Mutating a minibinder against a phosphopantetheine attachment protein

The target is a phosphopantetheine attachment protein from Paenibacillus elgii, possibly a single domain of it: MLEERKDIRDSVLQILKEIISVDDAINRDDFLGEHGLDSIKAVSLIVSLEEHFDITFDDGELLFENFSSINNIQEMINKKFEDKSF

The starting design is a 70-residue minibinder: SPERAALQAQAEETLVRLRKALRETTDPEQISELKFDIKLVKKMMVFLENGIPIDLDKVKKIQDAMEAAV

Here is the predicted structure of the unmutated complex.
């Protein structure tokens, strides 16, 4: 199980609220495409995440499925923080 | 694909225009918006370059709008 940092989930949800129609009741495994996330909004999301968390996703990581749920997004961010730690 | 290649070429011009606007602007809000837009265009270029699925009509509309705004 991926370790969840308390500030990551809250920040991801706030960024998502600026891009698509979601509220606090959304489940972490819900498919964000059904909440209005499309390919262009995913690019906007990626840029916003990189700015907020001061990270850079590799080109190979830029796949819609990697950003299709809160869980997917948290896993991507956690991976970048683990890489920074070592 | 010819469509992807045309959009990649347009993106280079869009970046030139955005970077010029960034150099000429002193308004902090416009600076922030231009920096975000430059990153957005660069990220769309990555999708185009690597064949990652992206809505090409929307990419064109976004690039056209950015060019018109500056």
């Amino acid at each position: 199980m991926l370790e969840e940092r308390k500030d990551i989930r809250d920040s991801v949800l706030q960024i998502l609220k600026e891009i698509i129609s979601v509220d606090d009741a959304i489940n972490r495994d819900d498919f964000l495409g059904e909440h209005g996330l499309d390919s262009i909004k995913a690019v906007s999301l990626i840029v916003s995440l990189e700015e907020h968390f001061d990270i850079t996703f590799d080109d190979g990581e830029l796949l819609f499925e990697n950003f299709s749920s809160i869980n997917n997004i948290q896993e991507m961010i956690n991976k970048k923080f683990e890489d920074k730690s070592f | 694909s010819p469509e992807r290649a045309a959009l990649q070429a347009q993106a280079e011009e869009t970046l030139v225009r955005l970077r010029k606007a960034l150099r000429e602007t002193t308004d902090p809000e416009q600076i922030s918006e231009l920096k975000f837009d430059i990153k957005l265009v660069k990220k769309m270029m990555v999708f185009l370059e690597n064949g990652i699925p992206i809505d090409l009509d929307k990419v064109k509309k976004i690039q056209d709008a950015m060019e018109a705004a500056v």

Binder helix 2 lies across the target's V43, I46, V47 and L62, with lysines reaching the target's E50 and E51. The following loop and helix 3 meet the target's D38, S39 and I40. All structures and outcomes here are computational predictions, not measured results. Mutations always refer to the binder. Each design is made from and compared with the parent sequence, meaning the best so far, and its mutations are kept only if it does better.

The first design, F36G+F47L, changes two helix 2 phenylalanines, which rest on the target's V47 and on its V43 and I46, respectively. The modelled interface deteriorates sharply, and no reliable pose emerges. Losing both rings probably removes much of the hydrophobic contact, and glycine may also weaken the helix, but the effects cannot be separated.

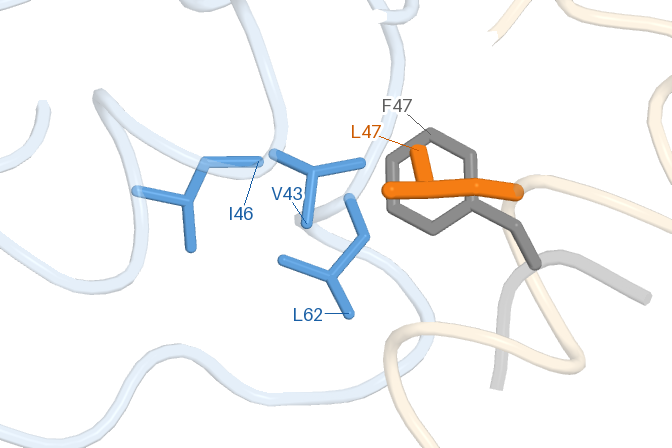
F47L near target V43, I46 and L62, with the old side chain gray, the new one orange and target residues blue, as in all close-ups. Only one of the repeated predictions is pictured each time, with dashes for its possible hydrogen bonds; the text follows the consensus of the predictions, so the two can differ.

F47K puts a charged side chain in place of the ring lying against the target's V43 and I46. The predicted effect is strongly negative. The binder cannot be placed with confidence, plausibly because these aliphatic residues offer nothing to compensate for burying an amine.

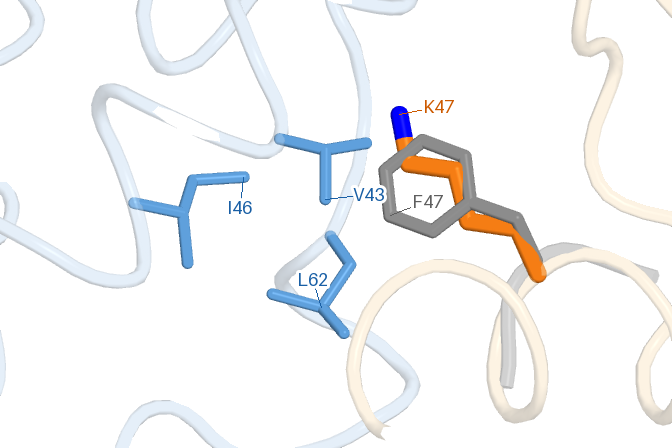
F47K, overlaid on the parent's pose, near target V43, I46 and L62.

In helix 2, K43F replaces a lysine that lies along the target's V43, I46 and L62 and forms a salt bridge with its E50. The calculation heavily disfavors it and finds no dependable pose. Lysine seems suited to this spot because it offers a greasy stem and a charged tip, whereas phenylalanine is bulkier and cannot pair with glutamate.

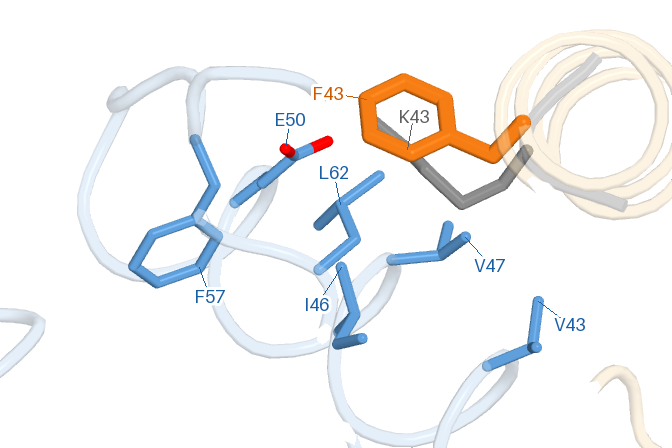
K43F, overlaid on the parent's pose, among target V43, I46, V47, E50 and L62.

N50R+I52F alters a helix 2 asparagine that grazes the target's D59 and a loop isoleucine that rests on the target's L62. Predicted affinity falls. Yet the arginine forms a salt bridge with D59, the phenylalanine keeps the L62 contact, and binder F36 now reaches the target's S48. These contacts do not explain the loss.

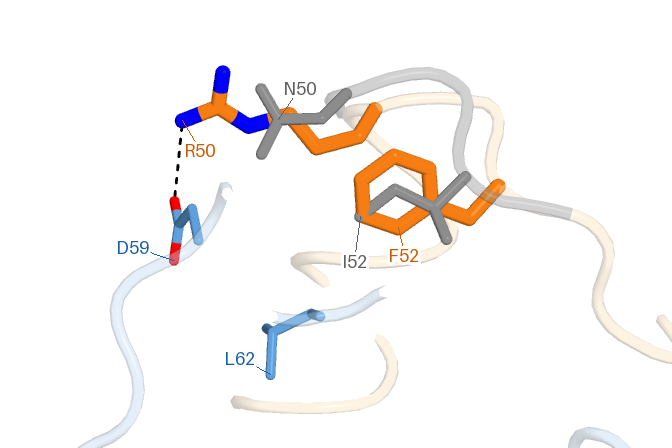
N50R+I52F beside target D59 and L62.

F36K exchanges the ring covering the target's V47 for a lysine. This is predicted to be highly deleterious, and the pose becomes uncertain. Although the target's acidic E51 is nearby, a flexible, charged chain is probably a poor substitute for a broad nonpolar surface over the valine.

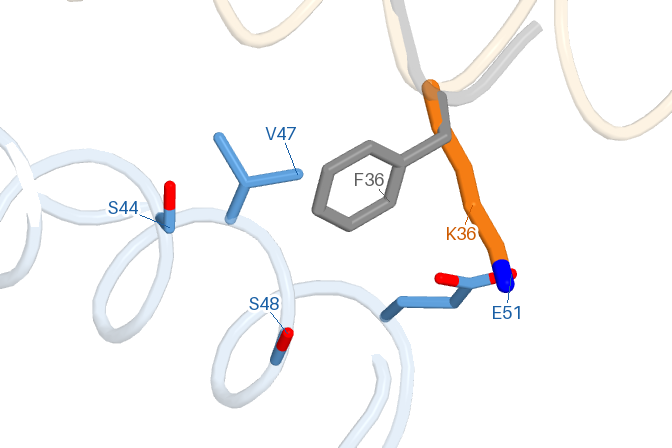
F36K near target S44, V47, S48 and E51.

In the binder loop, D55N neutralizes an aspartate whose backbone hydrogen-bonds to the target's S39. The modelled interface deteriorates greatly, leaving no trustworthy pose. Asparagine could make the same backbone bond, so that contact is no explanation. The carboxylate may instead help set the shape of the loop as it enters helix 3.

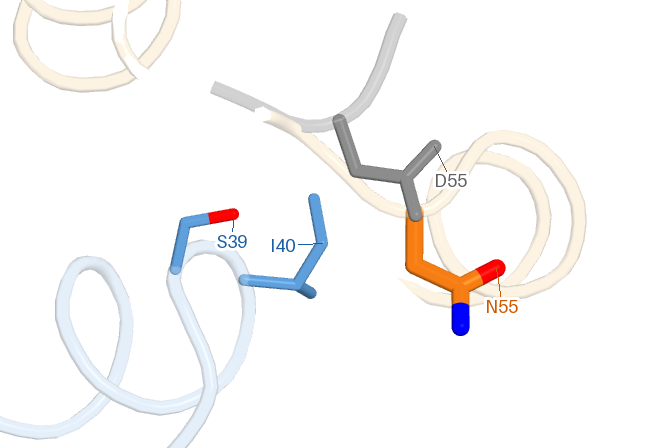
D55N near target S39 and I40.

K43Q+V46Y changes the lysine paired with the target's E50 and a helix 2 valine touching the target's D59 and L62. Predicted affinity falls steeply, with no convincing placement of the binder. Glutamine cannot form the salt bridge and tyrosine may crowd the valine's space, so either could be responsible.

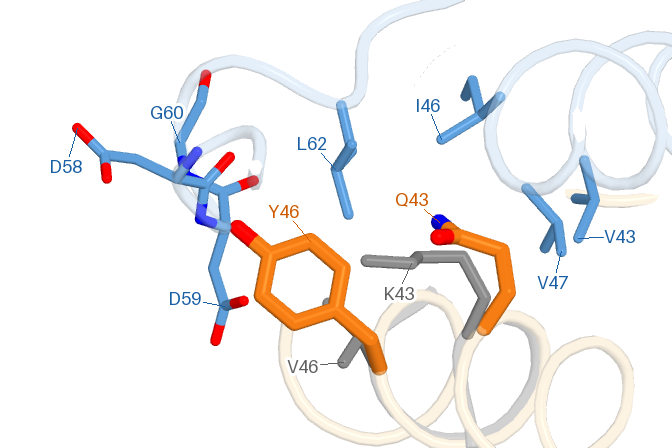
K43Q+V46Y, overlaid on the parent's pose, near target V43, I46, D59 and L62.

F47S puts a small polar residue where the ring meets the target's V43 and I46. It is strongly disfavored by the calculation, which settles on no reliable pose. Serine presumably leaves the patch uncovered. Together with F47K, this suggests a need for nonpolar bulk here.

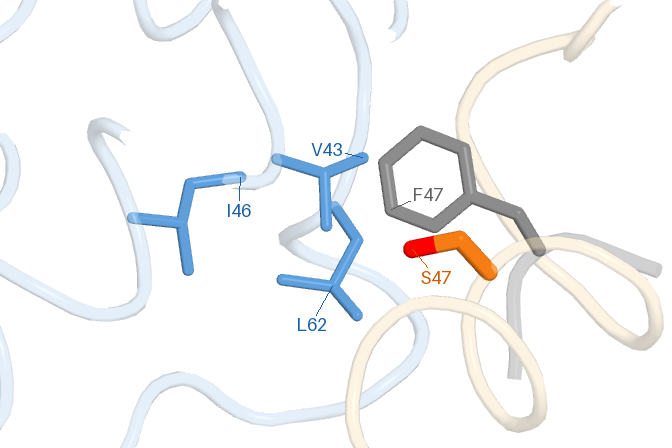
F47S near target V43, I46 and L62.

F36V+V46K replaces the ring on the target's V47 and the valine against its D59 and L62. The predicted effect is negative and large. The new lysine keeps both contacts and adds a salt bridge to D59, but the new valine only brushes V47. Lost hydrophobic cover may outweigh an exposed ion pair, though the lysine could carry its own cost.

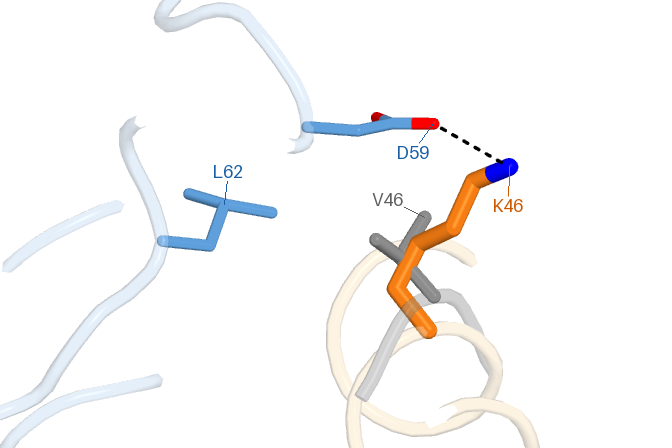
V46K beside target D59 and L62.

F36M+D55E makes conservative changes to the residue over the target's V47 and the loop residue bonded to its S39. The modelled interface deteriorates badly, and the binder's position is unresolved. Methionine lacks the flat ring and glutamate moves the carboxylate farther from the backbone. Both positions are sensitive when mutated alone, so either change might matter.

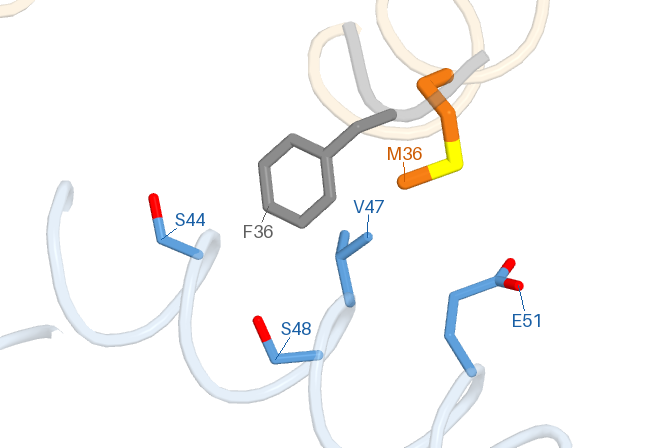
F36M near target S44, V47, S48 and E51.

K43R+F47M keeps the charge facing the target's E50 and the nonpolar character facing its V43 and I46, which both old residues touch. The pair is predicted to be very deleterious. Arginine retains the salt bridge and L62 contact but shifts from V43 and I46 to V47. Methionine touches only V43, and binder L40 leaves the target's S44. Neither new residue covers I46, which suggests that shape matters as well as chemical class.

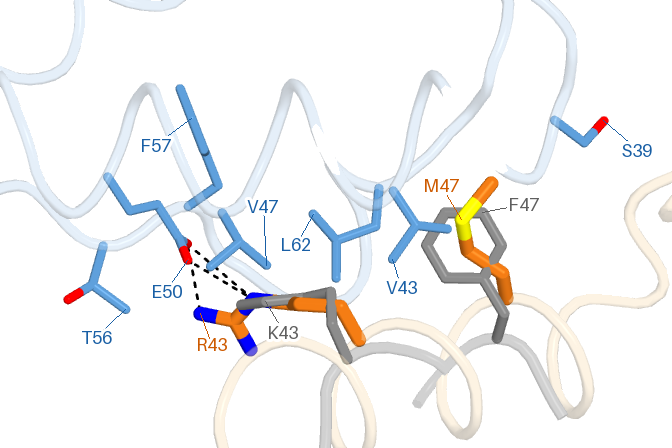
K43R+F47M among target V43, V47, E50 and L62.

In helix 3, I62L swaps an isoleucine resting on the target's I40 for its isomer. The modelled interface improves, and I62L enters the parent sequence. The leucine itself hardly reaches I40, but binder V59 now does. Meanwhile binder V46 loses the target's L62, and binder I54 loses its S39. The contacts give no clear reason for the gain, though leucine's greater helix propensity may help helix 3 settle.

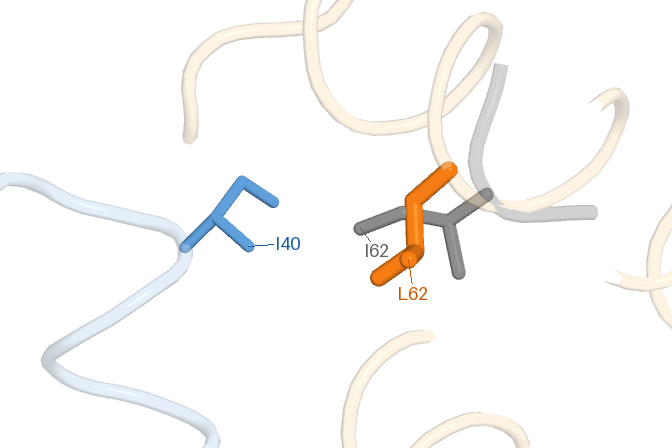
I62L beside target I40.

K58H changes a helix 3 lysine that forms a salt bridge with the target's D38 and lies against its I40. Predicted affinity falls. Histidine touches both residues but makes no salt bridge, so the likely cost is the loss of a long, reliably positive side chain.

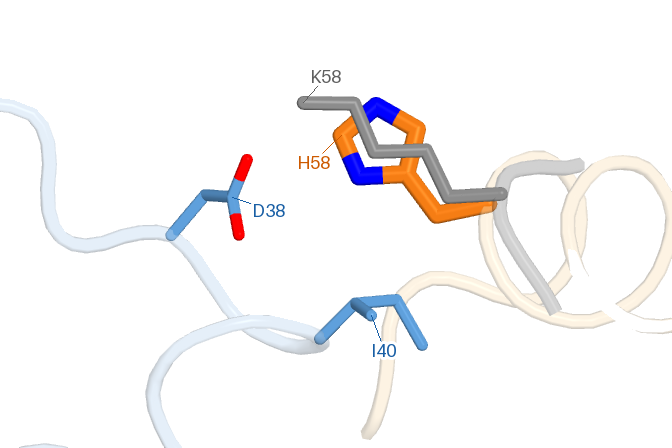
K58H beside target D38 and I40.

I52E+E67M changes the loop isoleucine on the target's L62 and a helix 3 glutamate with no persistent target contact. The predicted effect is positive, and both mutations join I62L in the parent sequence. The new glutamate lies against the target's L63 and F64 and hydrogen-bonds to the F64 backbone. Binder M44, V46 and F47 gain contacts with the target's V43, L62 and L63, respectively, while binder V59 leaves I40. A polar anchor on the target loop is a plausible reason. M67 makes no lasting contact, but its share cannot be excluded without separate variants.

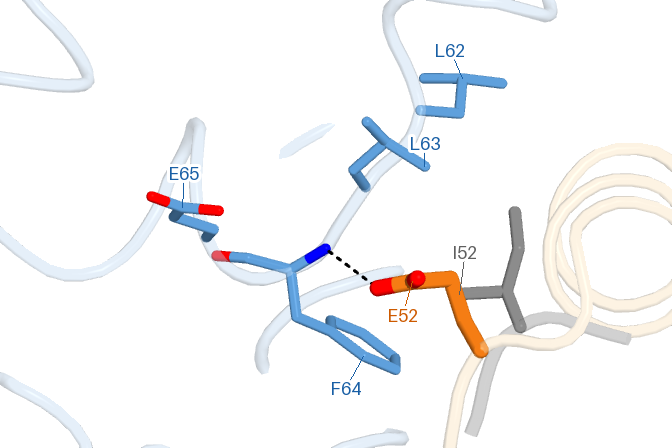
I52E near target L62, L63, F64 and E65, with the earlier binder overlaid on the new pose.

K39Y+M44Y introduces two tyrosines into helix 2. The lysine lies on the target's V47 and pairs with its E51, while the methionine touches its V43. The calculation disfavors this by a wide margin and yields no credible pose. The lost salt bridge, crowding by the rings, or both could be the cause.

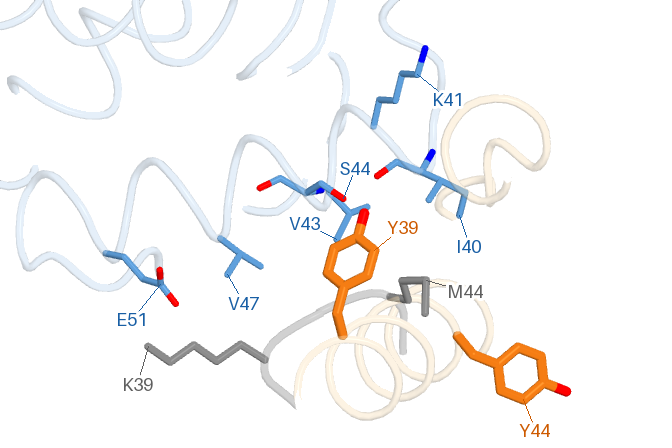
K39Y+M44Y, overlaid on the parent's pose, near target V43, S44, V47 and E51.

F47L+N50Y alters a ring that now spans the target's V43, I46, L62, L63 and F64, and an asparagine that touches its L63 and hydrogen-bonds to the backbone of its D59 and L62. Predicted affinity falls a long way, and no pose is well supported. Leucine probably cannot fill the ring's space, and tyrosine is unlikely to reproduce the compact amide's bonds.

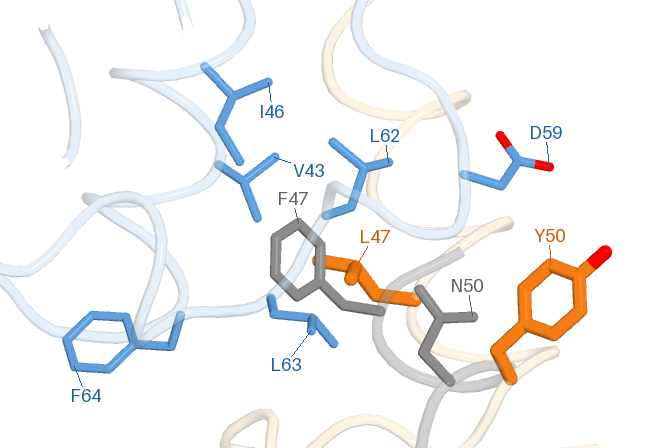
F47L+N50Y among target V43, I46, D59, L62, L63 and F64.

E52R+K58Q replaces the loop glutamate bonded to the target's F64 backbone and the lysine paired with its D38. The pair is predicted to be deleterious. Arginine stays on L63 but leaves F64, bonding instead to the backbone of the target's D59 and L62, which binder N50 gives up. Glutamine hydrogen-bonds to D38 and the I40 backbone without a salt bridge, and binder M44 loses the target's V43. The new bonds appear to displace existing ones more than add to them.

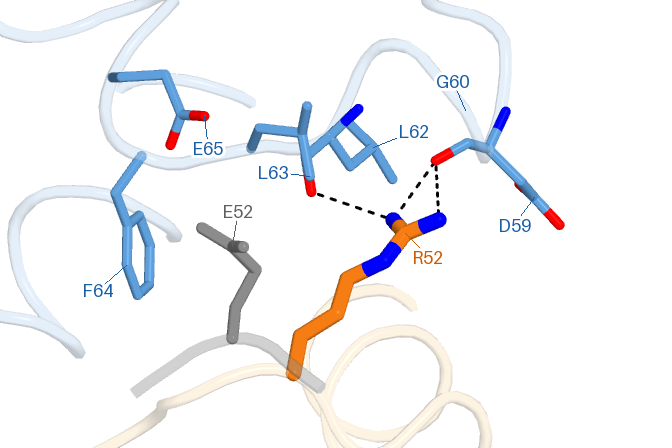
E52R near target D59, L62, L63 and F64.

M44Y+V59W enlarges the methionine on the target's V43 and a helix 3 valine that only skims its I40. The modelled interface deteriorates markedly. Both rings reach I40, the tyrosine keeps V43, and binder L40 and F47 gain the target's S44 and S39, respectively. However, binder F36 loses S44, K43 loses I46 and E52 loses F64. The added bulk may tilt the binder away from more valuable contacts.

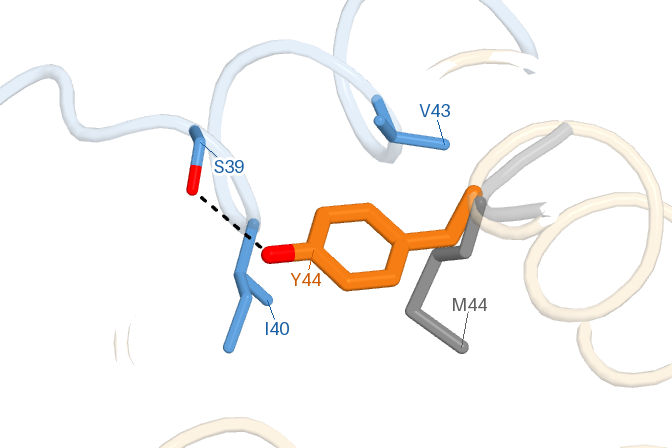
M44Y near target S39, I40 and V43.

L40I+P53E changes a helix 2 leucine on the target's V43 and a loop proline on its F64. The predicted effect is negative. Isoleucine touches the target's V43, S44 and V47, the glutamate's backbone bonds to its S39, and binder F47 also gains S39. But position 53 and binder I54 both leave F64, F47 leaves L63, and F36 leaves S44. A looser hold on the target loop may be the cost, though neither mutation is tested alone.

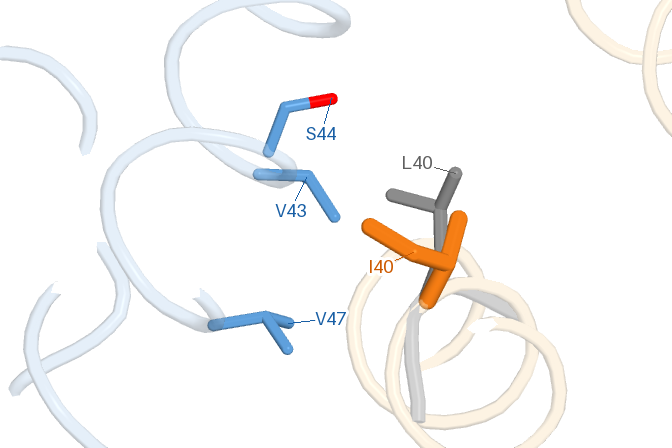
L40I beside target V43, S44 and V47.

The best design overall carries I52E+I62L+E67M: SPERAALQAQAEETLVRLRKALRETTDPEQISELKFDIKLVKKMMVFLENGEPIDLDKVKKLQDAMMAAV

Its modelled interface is confidently placed and greatly improved over that of the starting design.

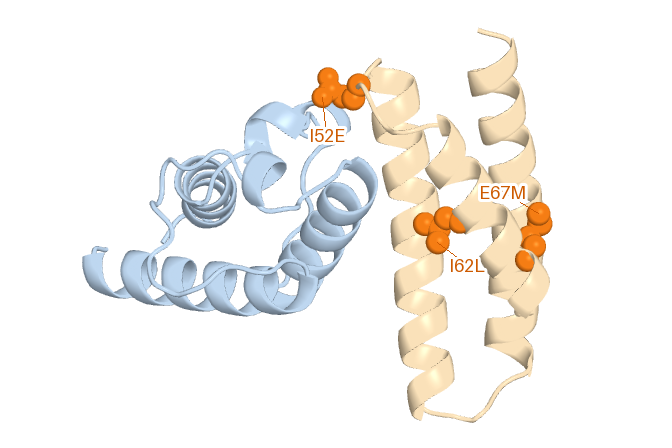
The final complex, with the target pale blue, the binder pale orange and side chains that differ from the start as orange spheres.

For this target, the predictions favor a hydrophobic center with polar anchors around it. Binder F47 covers the target's V43, I46 and L62 to F64, and binder F36 covers its V47, with L40, M44 and V46 filling in alongside. Phenylalanine is preferred to every replacement tried at 36 and 47, although many came with a second mutation. Binder K39, K43 and K58 meet the target's E51, E50 and D38, respectively, while laying their stems on nonpolar residues. The evidence for lysine is most direct at 43 and 58.

At the target's loop, the favored arrangement has binder N50 and E52 bonding to exposed backbone, with P53 and I54 against the target's F64. Aspartate is preferred at binder position 55, and leucine over isoleucine at 62. The calculations argue against small or charged replacements for the two phenylalanines, against giving up the lysine salt bridges, and against the combinations that put large rings at 39, 44, 46, 50 or 59. A new contact or salt bridge is not enough to raise predicted affinity, and should be weighed against the packing and hydrogen bonds it displaces.